A lone cysteine sits among the largely helical, heavily charged residues of the site studied here, on a bacterial tautomerase cis-CaaD-like domain-containing protein. The binder is an antibody Fv. All structures and outcomes are model predictions, so experiments could show different effects on binding.

Target sequence: MPLYRCTTPVGTLDDTGRQRIAETITAIHCDLTGAPPTFVHVQFFDGPEPTLHGGIRAGRDATLTDRLIERCVREVGAIAGVEFSMRTTATNASSIFEGGRVFPEPGEEAAWLDAR

Starting design: VH: QVQLTESGPGLVAPSQSLSITCTVSGFSLTDYLVHWVRQPPGKGLEWLVVILFLGSTGYNSALKSRLSISKDNSKSQVFLKMNSLQTDDTAMYYCAREFQEHYWGQGTTLTVSS VL: DIELTQSPATLSVTPGDSVSLSCRASQSIVDFLHWYQQKSHESPRLLIKYASELVSGIPSRFSGSGSGTDFTLSINSVETEDFGMYFCQQAFTLAVTFGGGTKLEIK

The predicted pose of the binder on its target:
């Protein structure tokens, strides 16, 4: 399950800004990975430093991860009007369950959704 | 079989408004972004606008005051509106799906002429 | 906005020649640069994504290179079906930008 965490100082975002950031992160993730947008989750937090964290499934190469960070920092920073630092962490699909089923490996999402 | 099809008025007088519809098939508008791009006769491509999964938008800054985009996911339709048309808005108008395969419609011609 | 400048505007060649088309960005776009081909009366066709990744089904005589601000599309041994317009597109931002195009024409 791709899970993004967006932390900004209090007052940086309103509901419109949060929706736009969530859709933008989802678009970037789906463009780079081919994953369905329903897999992408974005959480928002208050904190003193603007940060982005991306939890993604393992098996993505470093080029994809670098592209993800570069686009997210640029686009989310433009929406929020602040400069973000960002990192990613990888989690094996075999460690994730959704609806009582093991989460699909990268590239197996359509077949997994059909089997529901 | 992914397909995008533009439909519009063809000929419009100056100062009027454009309304163009992109009808899509083979995919859901909740799963992909849709862009509008135009091409004046004999000229290059100019990006106009994007609409995201849940309705967030991005606009070409030079045209933002004249553009709006919306969609109806259940009808598989994306709607482009452009106000205050001038003759230099004469162009082929395309809708396109981004992500992975970059599918484009065949385009619809708009002529702005008195 | 990120501006893209393509050069030359027109490139006249004989089939069998090898050519290079330039695209320069006004600011770094990392490798987020796509190349399109457009033939007369057709919609654009994606050739190269992310500066250098050949799209499935595109002939291997097409290749791309570059990063940051300076990008090149190369065609090794141009064929008659390659004549037409070529556009670069930045994909670094949701507010997409196209270059002005290079016309590849028969000499």
């Amino acid at each position: 399950m791709p899970l993004y965490r967006c932390t900004t100082p209090v007052g940086t975002l309103d509901d419109t800004g949060r929706q736009r950031i969530a859709e933008t992160i989802t678009a970037i993730h789906c463009d780079l990975t081919g994953a369905p947008p329903t897999f992408v989750h974005v959480q928002f937090f208050d904190g003193p430093e603007p940060t982005l964290h991306g939890g993604i499934r393992a098996g993505r190469d470093a080029t994809l991860t670098d592209r993800l960070i570069e686009r997210c920092v640029r686009e989310v920073g433009a929406i929020a009007g602040v400069e973000f630092s960002m990192r990613t962490t990888a989690t094996n699909a075999s460690s994730i369950f959704e609806g009582g089923r093991v989460f699909p490996e990268p590239g197996e999402e359509a077949a997994w959704l059909d089997a529901r | 079989q992914v397909q995008l099809t533009e439909s519009g008025p063809g000929l419009v007088a100056p100062s009027q408004s454009l309304s163009i519809t992109c009808t899509v098939s083979g995919f859901s508008l909740t799963d992909y972004l849709v862009h509008w791009v135009r091409q004046p006769p004999g000229k290059g491509l100019e990006w106009l606008v994007v609409i995201l999964f849940l309705g967030s938008t991005g606009y070409n800054s030079a045209l933002k005051s004249r553009l709006s985009i919306s969609k109806d996911n259940s009808k598989s339709q994306v709607f482009l509106k452009m106000n205050s048309l001038q003759t230099d808005d004469t162009a082929m108008y395309y809708c396109a799906r981004e992500f992975q395969e970059h599918y484009w419609g065949q385009g619809t011609t708009l002529t702005v002429s008195s | 906005d990120i501006e893209l400048t393509q050069s030359p505007a027109t490139l006249s060649v004989t089939p069998g020649d090898s050519v290079s088309l330039s695209c320069r960005a006004s600011q770094s776009i990392v490798d987020f640069l796509h190349w399109y081909q457009q033939k007369s009366h057709e919609s654009p066709r994606l050739l190269i994504k992310y500066a250098s990744e050949l799209v499935s089904g595109i002939p291997s005589r097409f290749s791309g290179s570059g990063s940051g601000t300076d990008f090149t599309l190369s065609i090794n041994s141009v064929e008659t079906e390659d004549f037409g317009m070529y556009f670069c597109q930045q994909a670094f931002t949701l507010a997409v930008t196209f270059g002005g195009g290079t016309k590849l024409e028969i000499k």

Numbering runs sequentially along each chain. Binder residues carry VH or VL, and unprefixed residues belong to the target. Initially, VH covers the stretch from Arg20 to Pro37, while VL mainly faces the helix bearing Arg67, Glu70, Arg71, Arg74 and Glu75.

Trial 1 applies VH p.Ser56Lys + VL p.Asp31Glu + VL p.Glu53Asp. The serine hydrogen-bonds to Glu23, and both acids form salt bridges with Arg67. Predicted affinity falls sharply, and the variant cannot be placed reliably. Lysine may sit poorly near Arg20, or the altered acid lengths may disturb pairing.

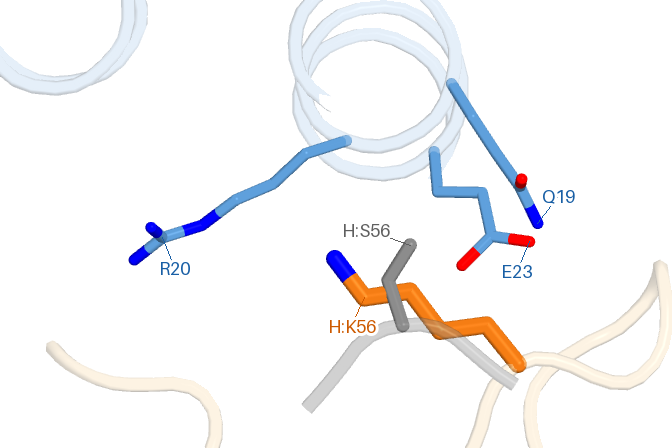
VH p.Ser56Lys beside Gln19, Arg20 and Glu23, with the old side chain gray, the new orange and target residues blue. Here and below, any dashes link polar atoms that lie close in one sampled model; the text goes by what most predictions agree on, which may be fewer bonds.

Trial 2 makes VL p.Tyr50Asp + VL p.Phe92Val + VL p.Leu94Lys. The tyrosine contacts Asp31, Leu32 and Arg67, the phenylalanine lies against Glu70, Arg71 and Arg74, and the leucine meets Thr24 and Glu75. The variant ranks far lower and finds no dependable pose, plausibly because so much nonpolar surface is lost.

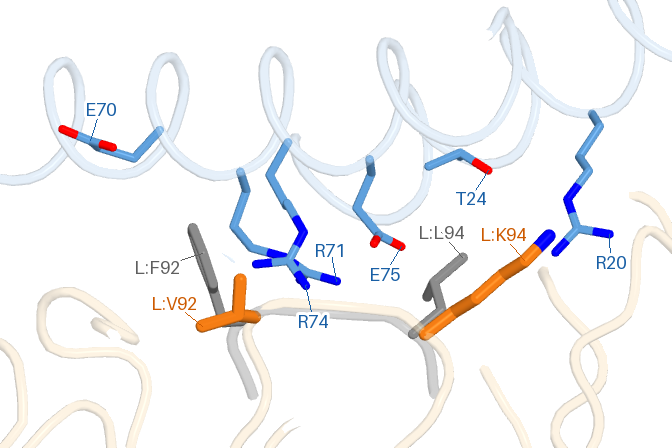
VL p.Phe92Val + VL p.Leu94Lys near Thr24, Arg71 and Glu75, overlaid on the earlier pose.

Trial 3 combines VH p.Leu54His + VH p.Ser56Val + VL p.Val30Phe. Both VH residues engage Glu23, and the valine in CDR-L1 touches Glu70. The modelled interface improves, making this the running best. VH His54 keeps the backbone hydrogen bond to Glu23, VH Val56 trades hydrogen bonds for packing against Gln19, Arg20 and Glu23, and VL Phe30 covers Glu70. Better burial of these long side chains may explain the shared gain.

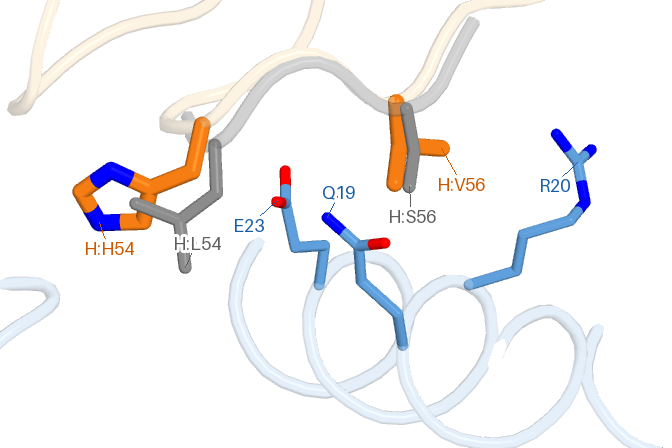
VH p.Ser56Val + VH p.Leu54His beside Gln19, Arg20 and Glu23.

Trial 4 changes CDR-L3 with VL p.Thr93Val + VL p.Leu94Ile + VL p.Ala95Lys. The threonine rests against Arg74 and Glu75, the leucine's backbone bonds to Glu75, and the alanine has no stable contact. The set is predicted to impair binding severely, leaving the pose uncertain. The large, charged lysine may fit the loop poorly.

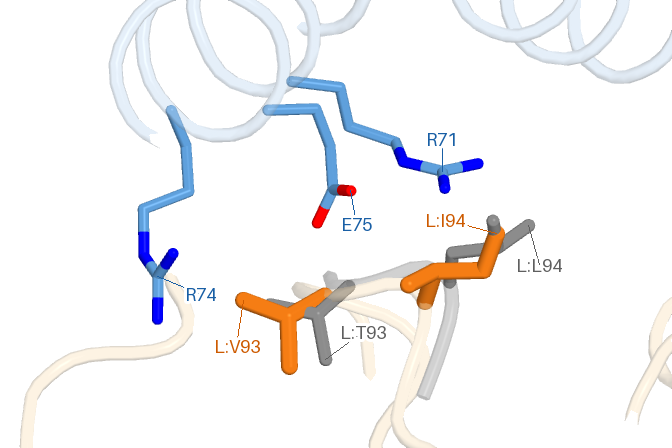
VL p.Leu94Ile + VL p.Thr93Val near Arg71, Arg74 and Glu75, overlaid on the earlier pose.

Trial 5 introduces VL p.Phe30Glu + VL p.Tyr50Ser + VL p.Phe92Arg, replacing rings that together cover Leu32, Arg67, Glu70, Arg71 and Arg74. It ranks much lower, with no trustworthy placement. Besides the lost packing, repulsion is plausible, with glutamate near Glu70 and arginine near the target's arginines.

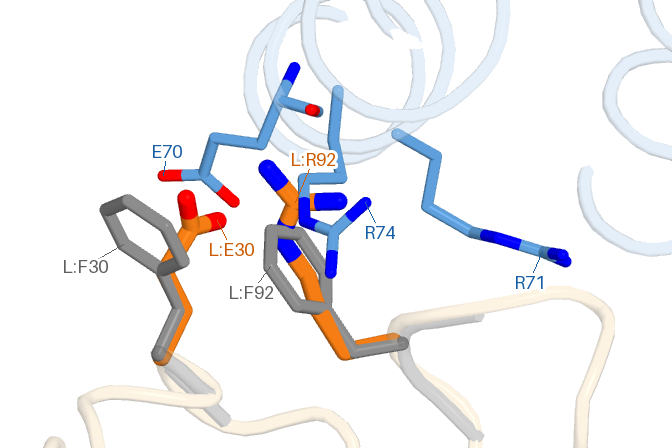
VL p.Phe92Arg + VL p.Phe30Glu near Glu70, Arg71 and Arg74, overlaid on the earlier pose.

Trial 6 carries VH p.Val56Ser + VH p.Phe99Gln + VL p.Ala91Ser. The valine lies against Gln19, Arg20 and Glu23, the phenylalanine covers Ala27, Cys30 and Asp31, and the alanine grazes Arg71. The modelled interface deteriorates greatly, and its geometry is unresolved. Since the starting design accommodates VH Ser56, suspicion falls more on the lost CDR-H3 ring.

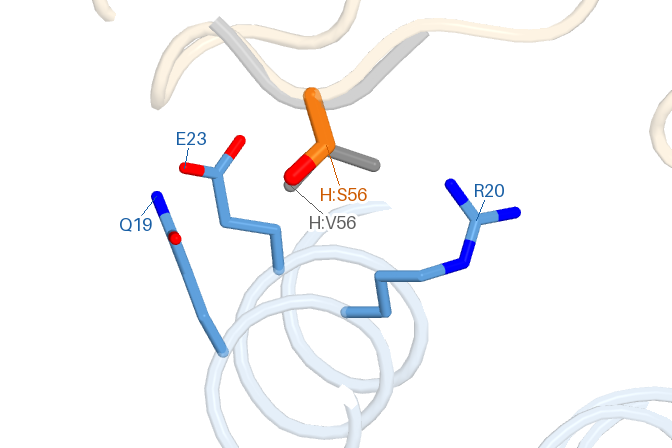
VH p.Val56Ser near Gln19, Arg20 and Glu23, overlaid on the earlier pose.

In trial 7, VH p.Val56Arg + VL p.Phe32His + VL p.Tyr50Glu replaces the valine beside Arg20, a ring spanning Arg67, Glu70 and Arg71, and the tyrosine hydrogen-bonded to Asp31. Predicted affinity drops steeply, and no clear pose emerges. Like charges near Arg20 and Asp31 could contribute, as could reduced packing.

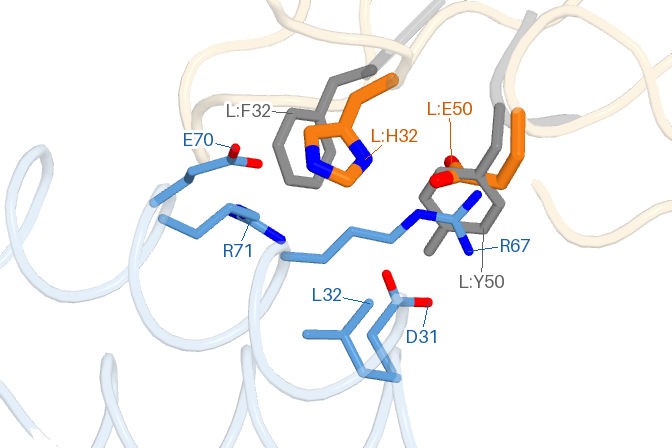
VL p.Phe32His + VL p.Tyr50Glu near Asp31, Arg67 and Arg71, overlaid on the earlier pose.

Trial 8 joins VH p.Glu98Leu + VL p.Thr93Val + VL p.Leu94Ile. The glutamate lies close to the like-charged Asp31, while the VL pair contacts Arg74 and Glu75. These swaps are predicted to improve binding and enter the running best. VH Leu98 has no lasting contact but probably relieves repulsion. VL Val93 keeps its predecessor's contacts, and VL Ile94 adds packing against Thr24 and Glu75, although VL Tyr50 loses its hold on Asp31 and Leu32. The same VL pair appears in trial 4, which points to VL Lys95 as the difficulty there, unless VH Leu98 compensates here.

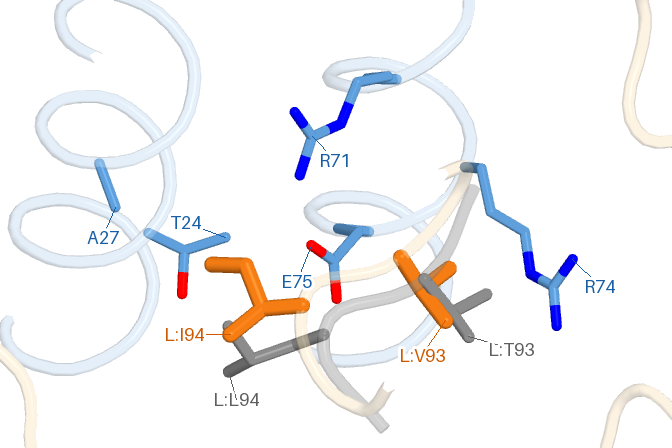
VL p.Leu94Ile + VL p.Thr93Val beside Thr24, Arg74 and Glu75.

Trial 9 makes VH p.Leu33Tyr + VL p.Asp31Glu + VL p.Phe32Tyr. The leucine brushes Ala27, the aspartate pairs with Arg67, and the phenylalanine spans Arg67, Glu70 and Arg71. The design ranks far lower and lacks a credible pose. Every swap enlarges a side chain, so crowding is possible.

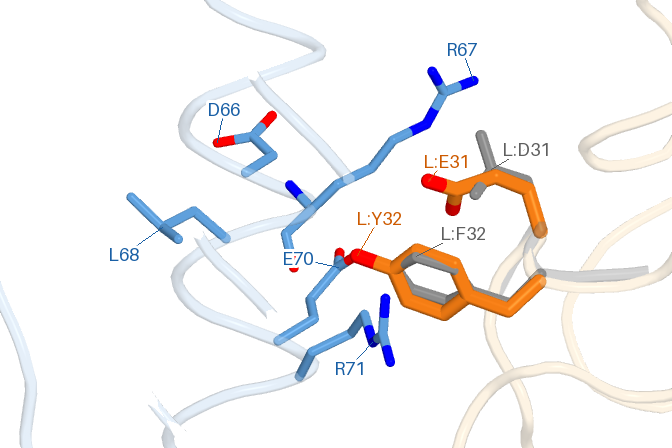
VL p.Phe32Tyr + VL p.Asp31Glu near Arg67, Glu70 and Arg71, overlaid on the earlier pose.

Trial 10 applies VH p.Phe99Ile + VL p.Phe30Leu + VL p.Ile94Ala, at residues covering Ala27, Cys30 and Asp31; Glu70; and Thr24 and Glu75, respectively. A large fall in predicted affinity follows, with placement uncertain. All the replacements are nonpolar but smaller, suggesting that hydrophobicity needs matching size and shape.

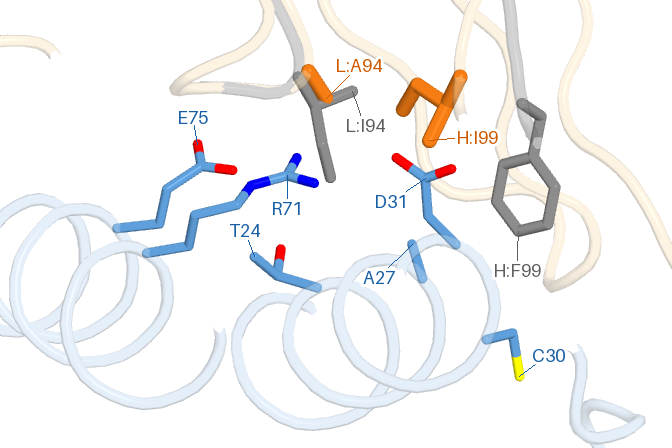
VL p.Ile94Ala + VH p.Phe99Ile near Thr24, Cys30 and Glu75, overlaid on the earlier pose.

Trial 11 brings VH p.Phe53Tyr + VL p.Phe30His + VL p.Phe32Tyr. The VH ring sits against Thr26, Ala27 and Pro37, and both VL rings meet Glu70. The modelled interface deteriorates badly, without a settled pose. Burying the added polar groups may be costly.

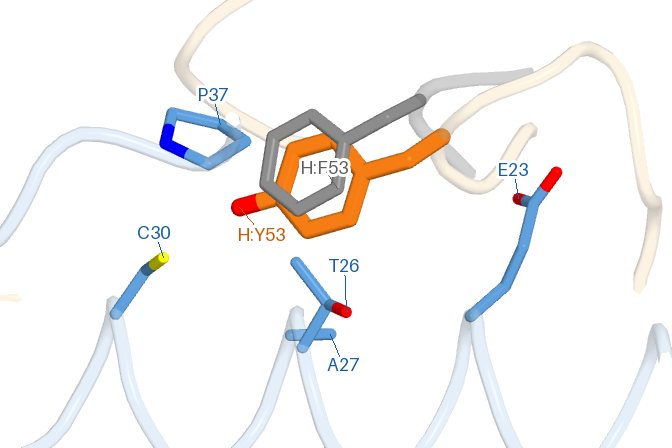
VH p.Phe53Tyr near Thr26, Ala27 and Pro37, overlaid on the earlier pose.

Trial 12 uses VH p.Phe99Ala + VL p.Asp31Ser + VL p.Tyr50Leu, replacing the ring over Cys30 and two partners of Arg67. It ranks much lower. The pose shifts: VH Ala99 only skims Asp31 through Gly34, VL Leu50 grazes Ala27 and Asp31, and VL Ser31 has no stable partner. The original orientation probably depends on some of the lost contacts.

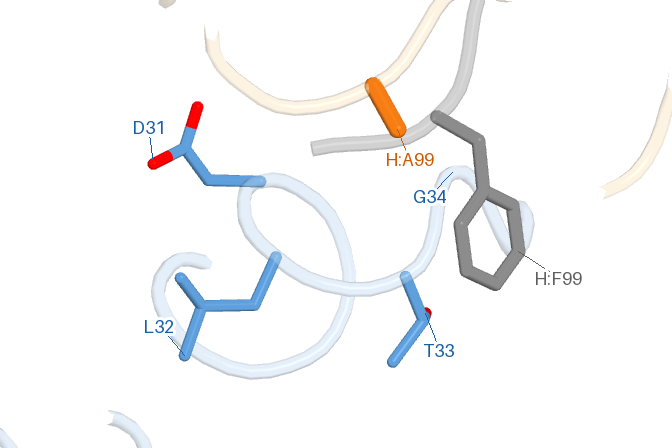
VH p.Phe99Ala near Asp31, Leu32, Thr33 and Gly34, with the old binder overlaid on the new pose.

Trial 13 combines VH p.Phe99Ile + VL p.Phe32Glu + VL p.Tyr50Glu. The VH ring covers Ala27, Cys30 and Asp31, and both VL rings lean on Arg67. Predicted affinity falls a long way. Both glutamates form salt bridges with Arg67, and VL Glu32 also pairs with Arg71, but it lies near the acidic Asp31. VH Ile99 retains only Asp31. The new ion pairs apparently cannot repay the lost aromatic packing.

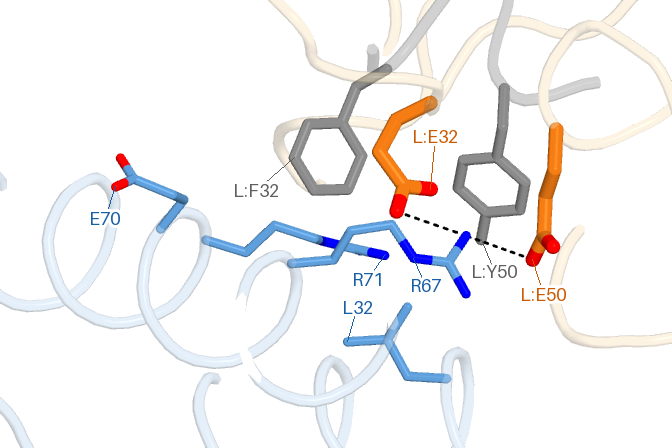
VL p.Phe32Glu + VL p.Tyr50Glu beside Leu32, Arg67, Glu70 and Arg71.

Trial 14 introduces VH p.Thr57Leu + VL p.Tyr50Phe + VL p.Phe92Tyr. The threonine has a backbone hydrogen bond with Arg20, the tyrosine touches Arg67, and the phenylalanine covers Glu70, Arg71 and Arg74. This variant ranks lower. VL Phe50 adds contact with Leu32 and VL Tyr92 hydrogen-bonds to Glu70, but its packing against Arg71 disappears and VH Leu57 loses Arg20. Those losses may outweigh the gains.

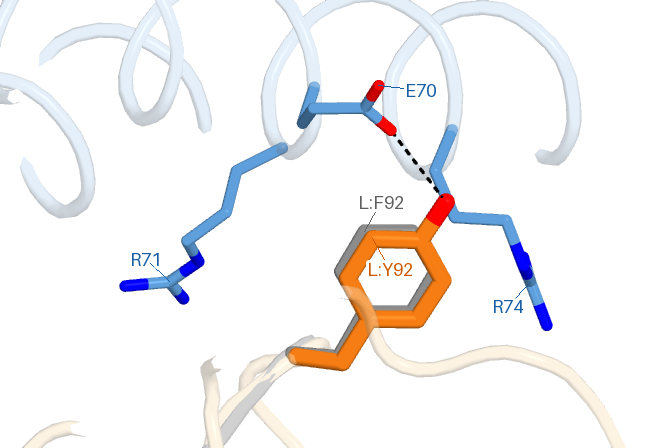
VL p.Phe92Tyr beside Glu70, Arg71 and Arg74.

Trial 15 carries VH p.Phe53Leu + VL p.Ala91Pro + VL p.Phe92Tyr, altering the ring against Thr26, Ala27 and Pro37 and two neighbours of Arg71. The combination is predicted to impair binding greatly, and no pose is well supported. Leucine may underfill the VH contact, and proline may distort CDR-L3.

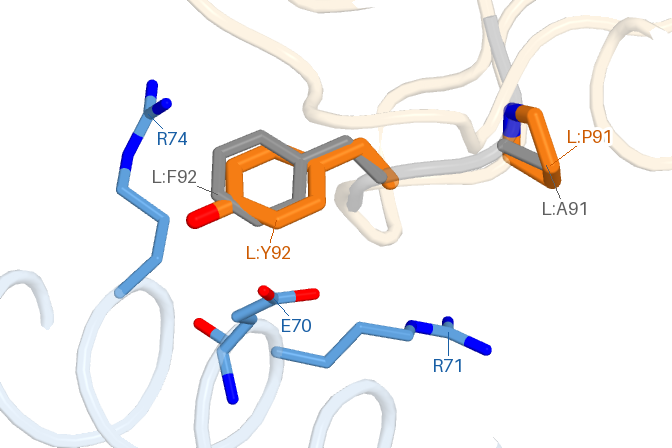
VL p.Phe92Tyr + VL p.Ala91Pro near Glu70, Arg71 and Arg74, overlaid on the earlier pose.

Trial 16 makes VH p.Tyr32Phe + VH p.His102Tyr + VL p.Glu53Asp. Neither VH residue touches the target consistently, while the glutamate forms a salt bridge with Arg67. Predicted affinity rises, and the variant becomes the running best. VL Asp53 only grazes Arg67, the new VH rings remain out of contact, and VH Gln100 shifts a hydrogen bond from the backbone of Asp31 to that of Cys30. These contacts do not explain the gain.

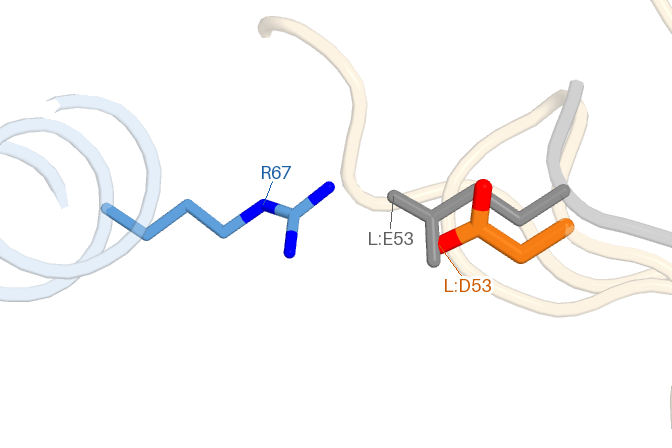
VL p.Glu53Asp beside Arg67.

Trial 17 applies VH p.Phe53Trp + VH p.His54Leu + VH p.Thr57Ala in CDR-H2. The ring covers Thr26, Ala27 and Pro37, the histidine engages Glu23, and the threonine's backbone bonds to Arg20. The design ranks far lower. Those contacts survive and VH Leu54 adds a backbone bond to Gln19, while VH Asp31 loses Pro37. Strain from the larger ring is conceivable, but the contacts leave so large a drop unexplained.

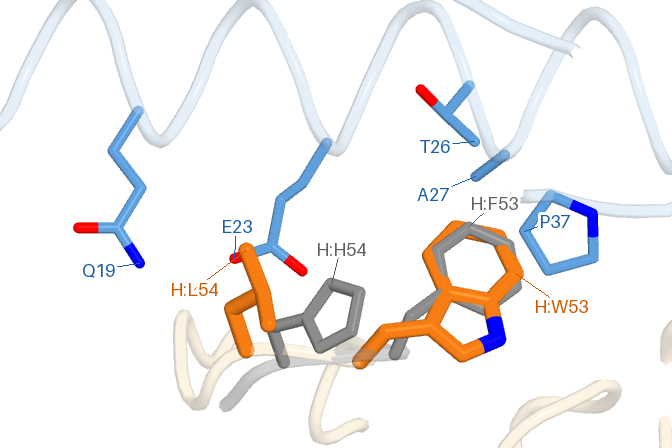
VH p.Phe53Trp + VH p.His54Leu beside Glu23, Thr26, Ala27 and Pro37.

Trial 18 joins VH p.Val56Ser + VH p.Phe99Trp + VL p.Phe30Met, whose original residues cover Gln19, Arg20 and Glu23; Ala27, Cys30 and Asp31; and Glu70, respectively. The modelled interface deteriorates sharply. VH Ser56 regains hydrogen bonds to Glu23, VH Trp99 adds one to the Ala27 backbone, and VL Met30 reaches Asp66, while VH Thr57 loses Arg20. The extra bonds may fail to offset a poorer fit.

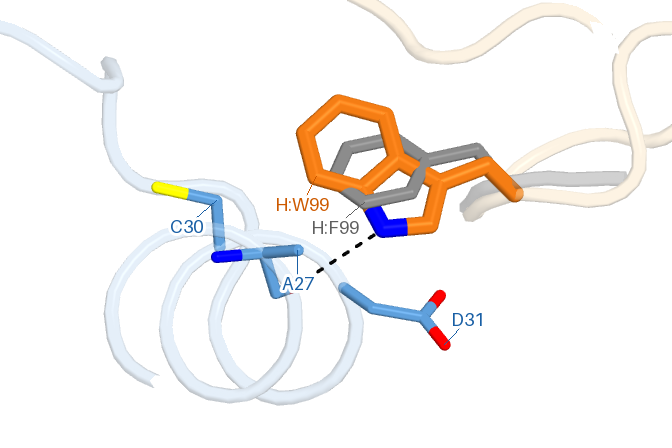
VH p.Phe99Trp beside Ala27, Cys30 and Asp31.

The best design overall is that of trial 16, which also retains the swaps of trials 3 and 8. It ranks far higher than the start, and its interface is predicted with confidence.

Final design: VH: QVQLTESGPGLVAPSQSLSITCTVSGFSLTDFLVHWVRQPPGKGLEWLVVILFHGVTGYNSALKSRLSISKDNSKSQVFLKMNSLQTDDTAMYYCARLFQEYYWGQGTTLTVSS VL: DIELTQSPATLSVTPGDSVSLSCRASQSIFDFLHWYQQKSHESPRLLIKYASDLVSGIPSRFSGSGSGTDFTLSINSVETEDFGMYFCQQAFVIAVTFGGGTKLEIK

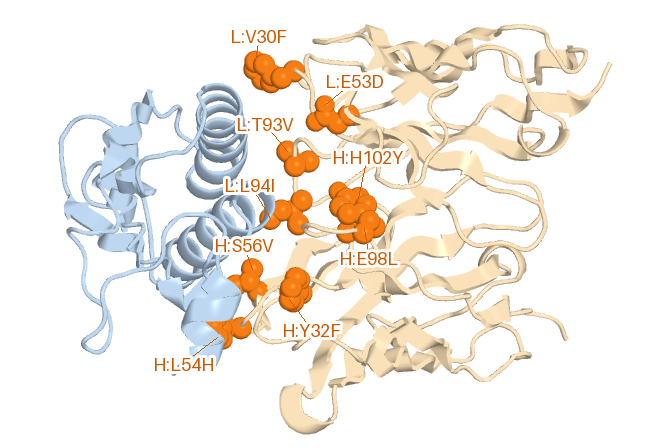
The final complex, with the target pale blue, the binder pale orange and side chains that differ from the start as orange spheres.

Because the swaps come in groups, preferences at single positions remain inferences. The predictions favor aromatic cover for this charged surface: VH Phe53 against Thr26, Ala27 and Pro37, VH Phe99 over Ala27, Cys30 and Asp31, and VL Phe30, VL Phe32, VL Tyr50 and VL Phe92 along the helix from Arg67 to Arg74. Branched nonpolar side chains suit VH position 56 beside Arg20 and Glu23, and VL positions 93 and 94 beside Glu75. The favored polar contacts are the backbone hydrogen bonds of CDR-H2 with Glu23 and Arg20, those of CDR-L3 with Arg71 and Glu75, the bonds of VH Gln100 with Cys30 and Asp31, and the salt bridge from VL Asp31 to Arg67. The predictions argue against an acid at VH position 98, against basic residues at VH position 56 or in CDR-L3, and against shrinking, enlarging or adding polarity to the interface phenylalanines, even where new salt bridges or hydrogen bonds result.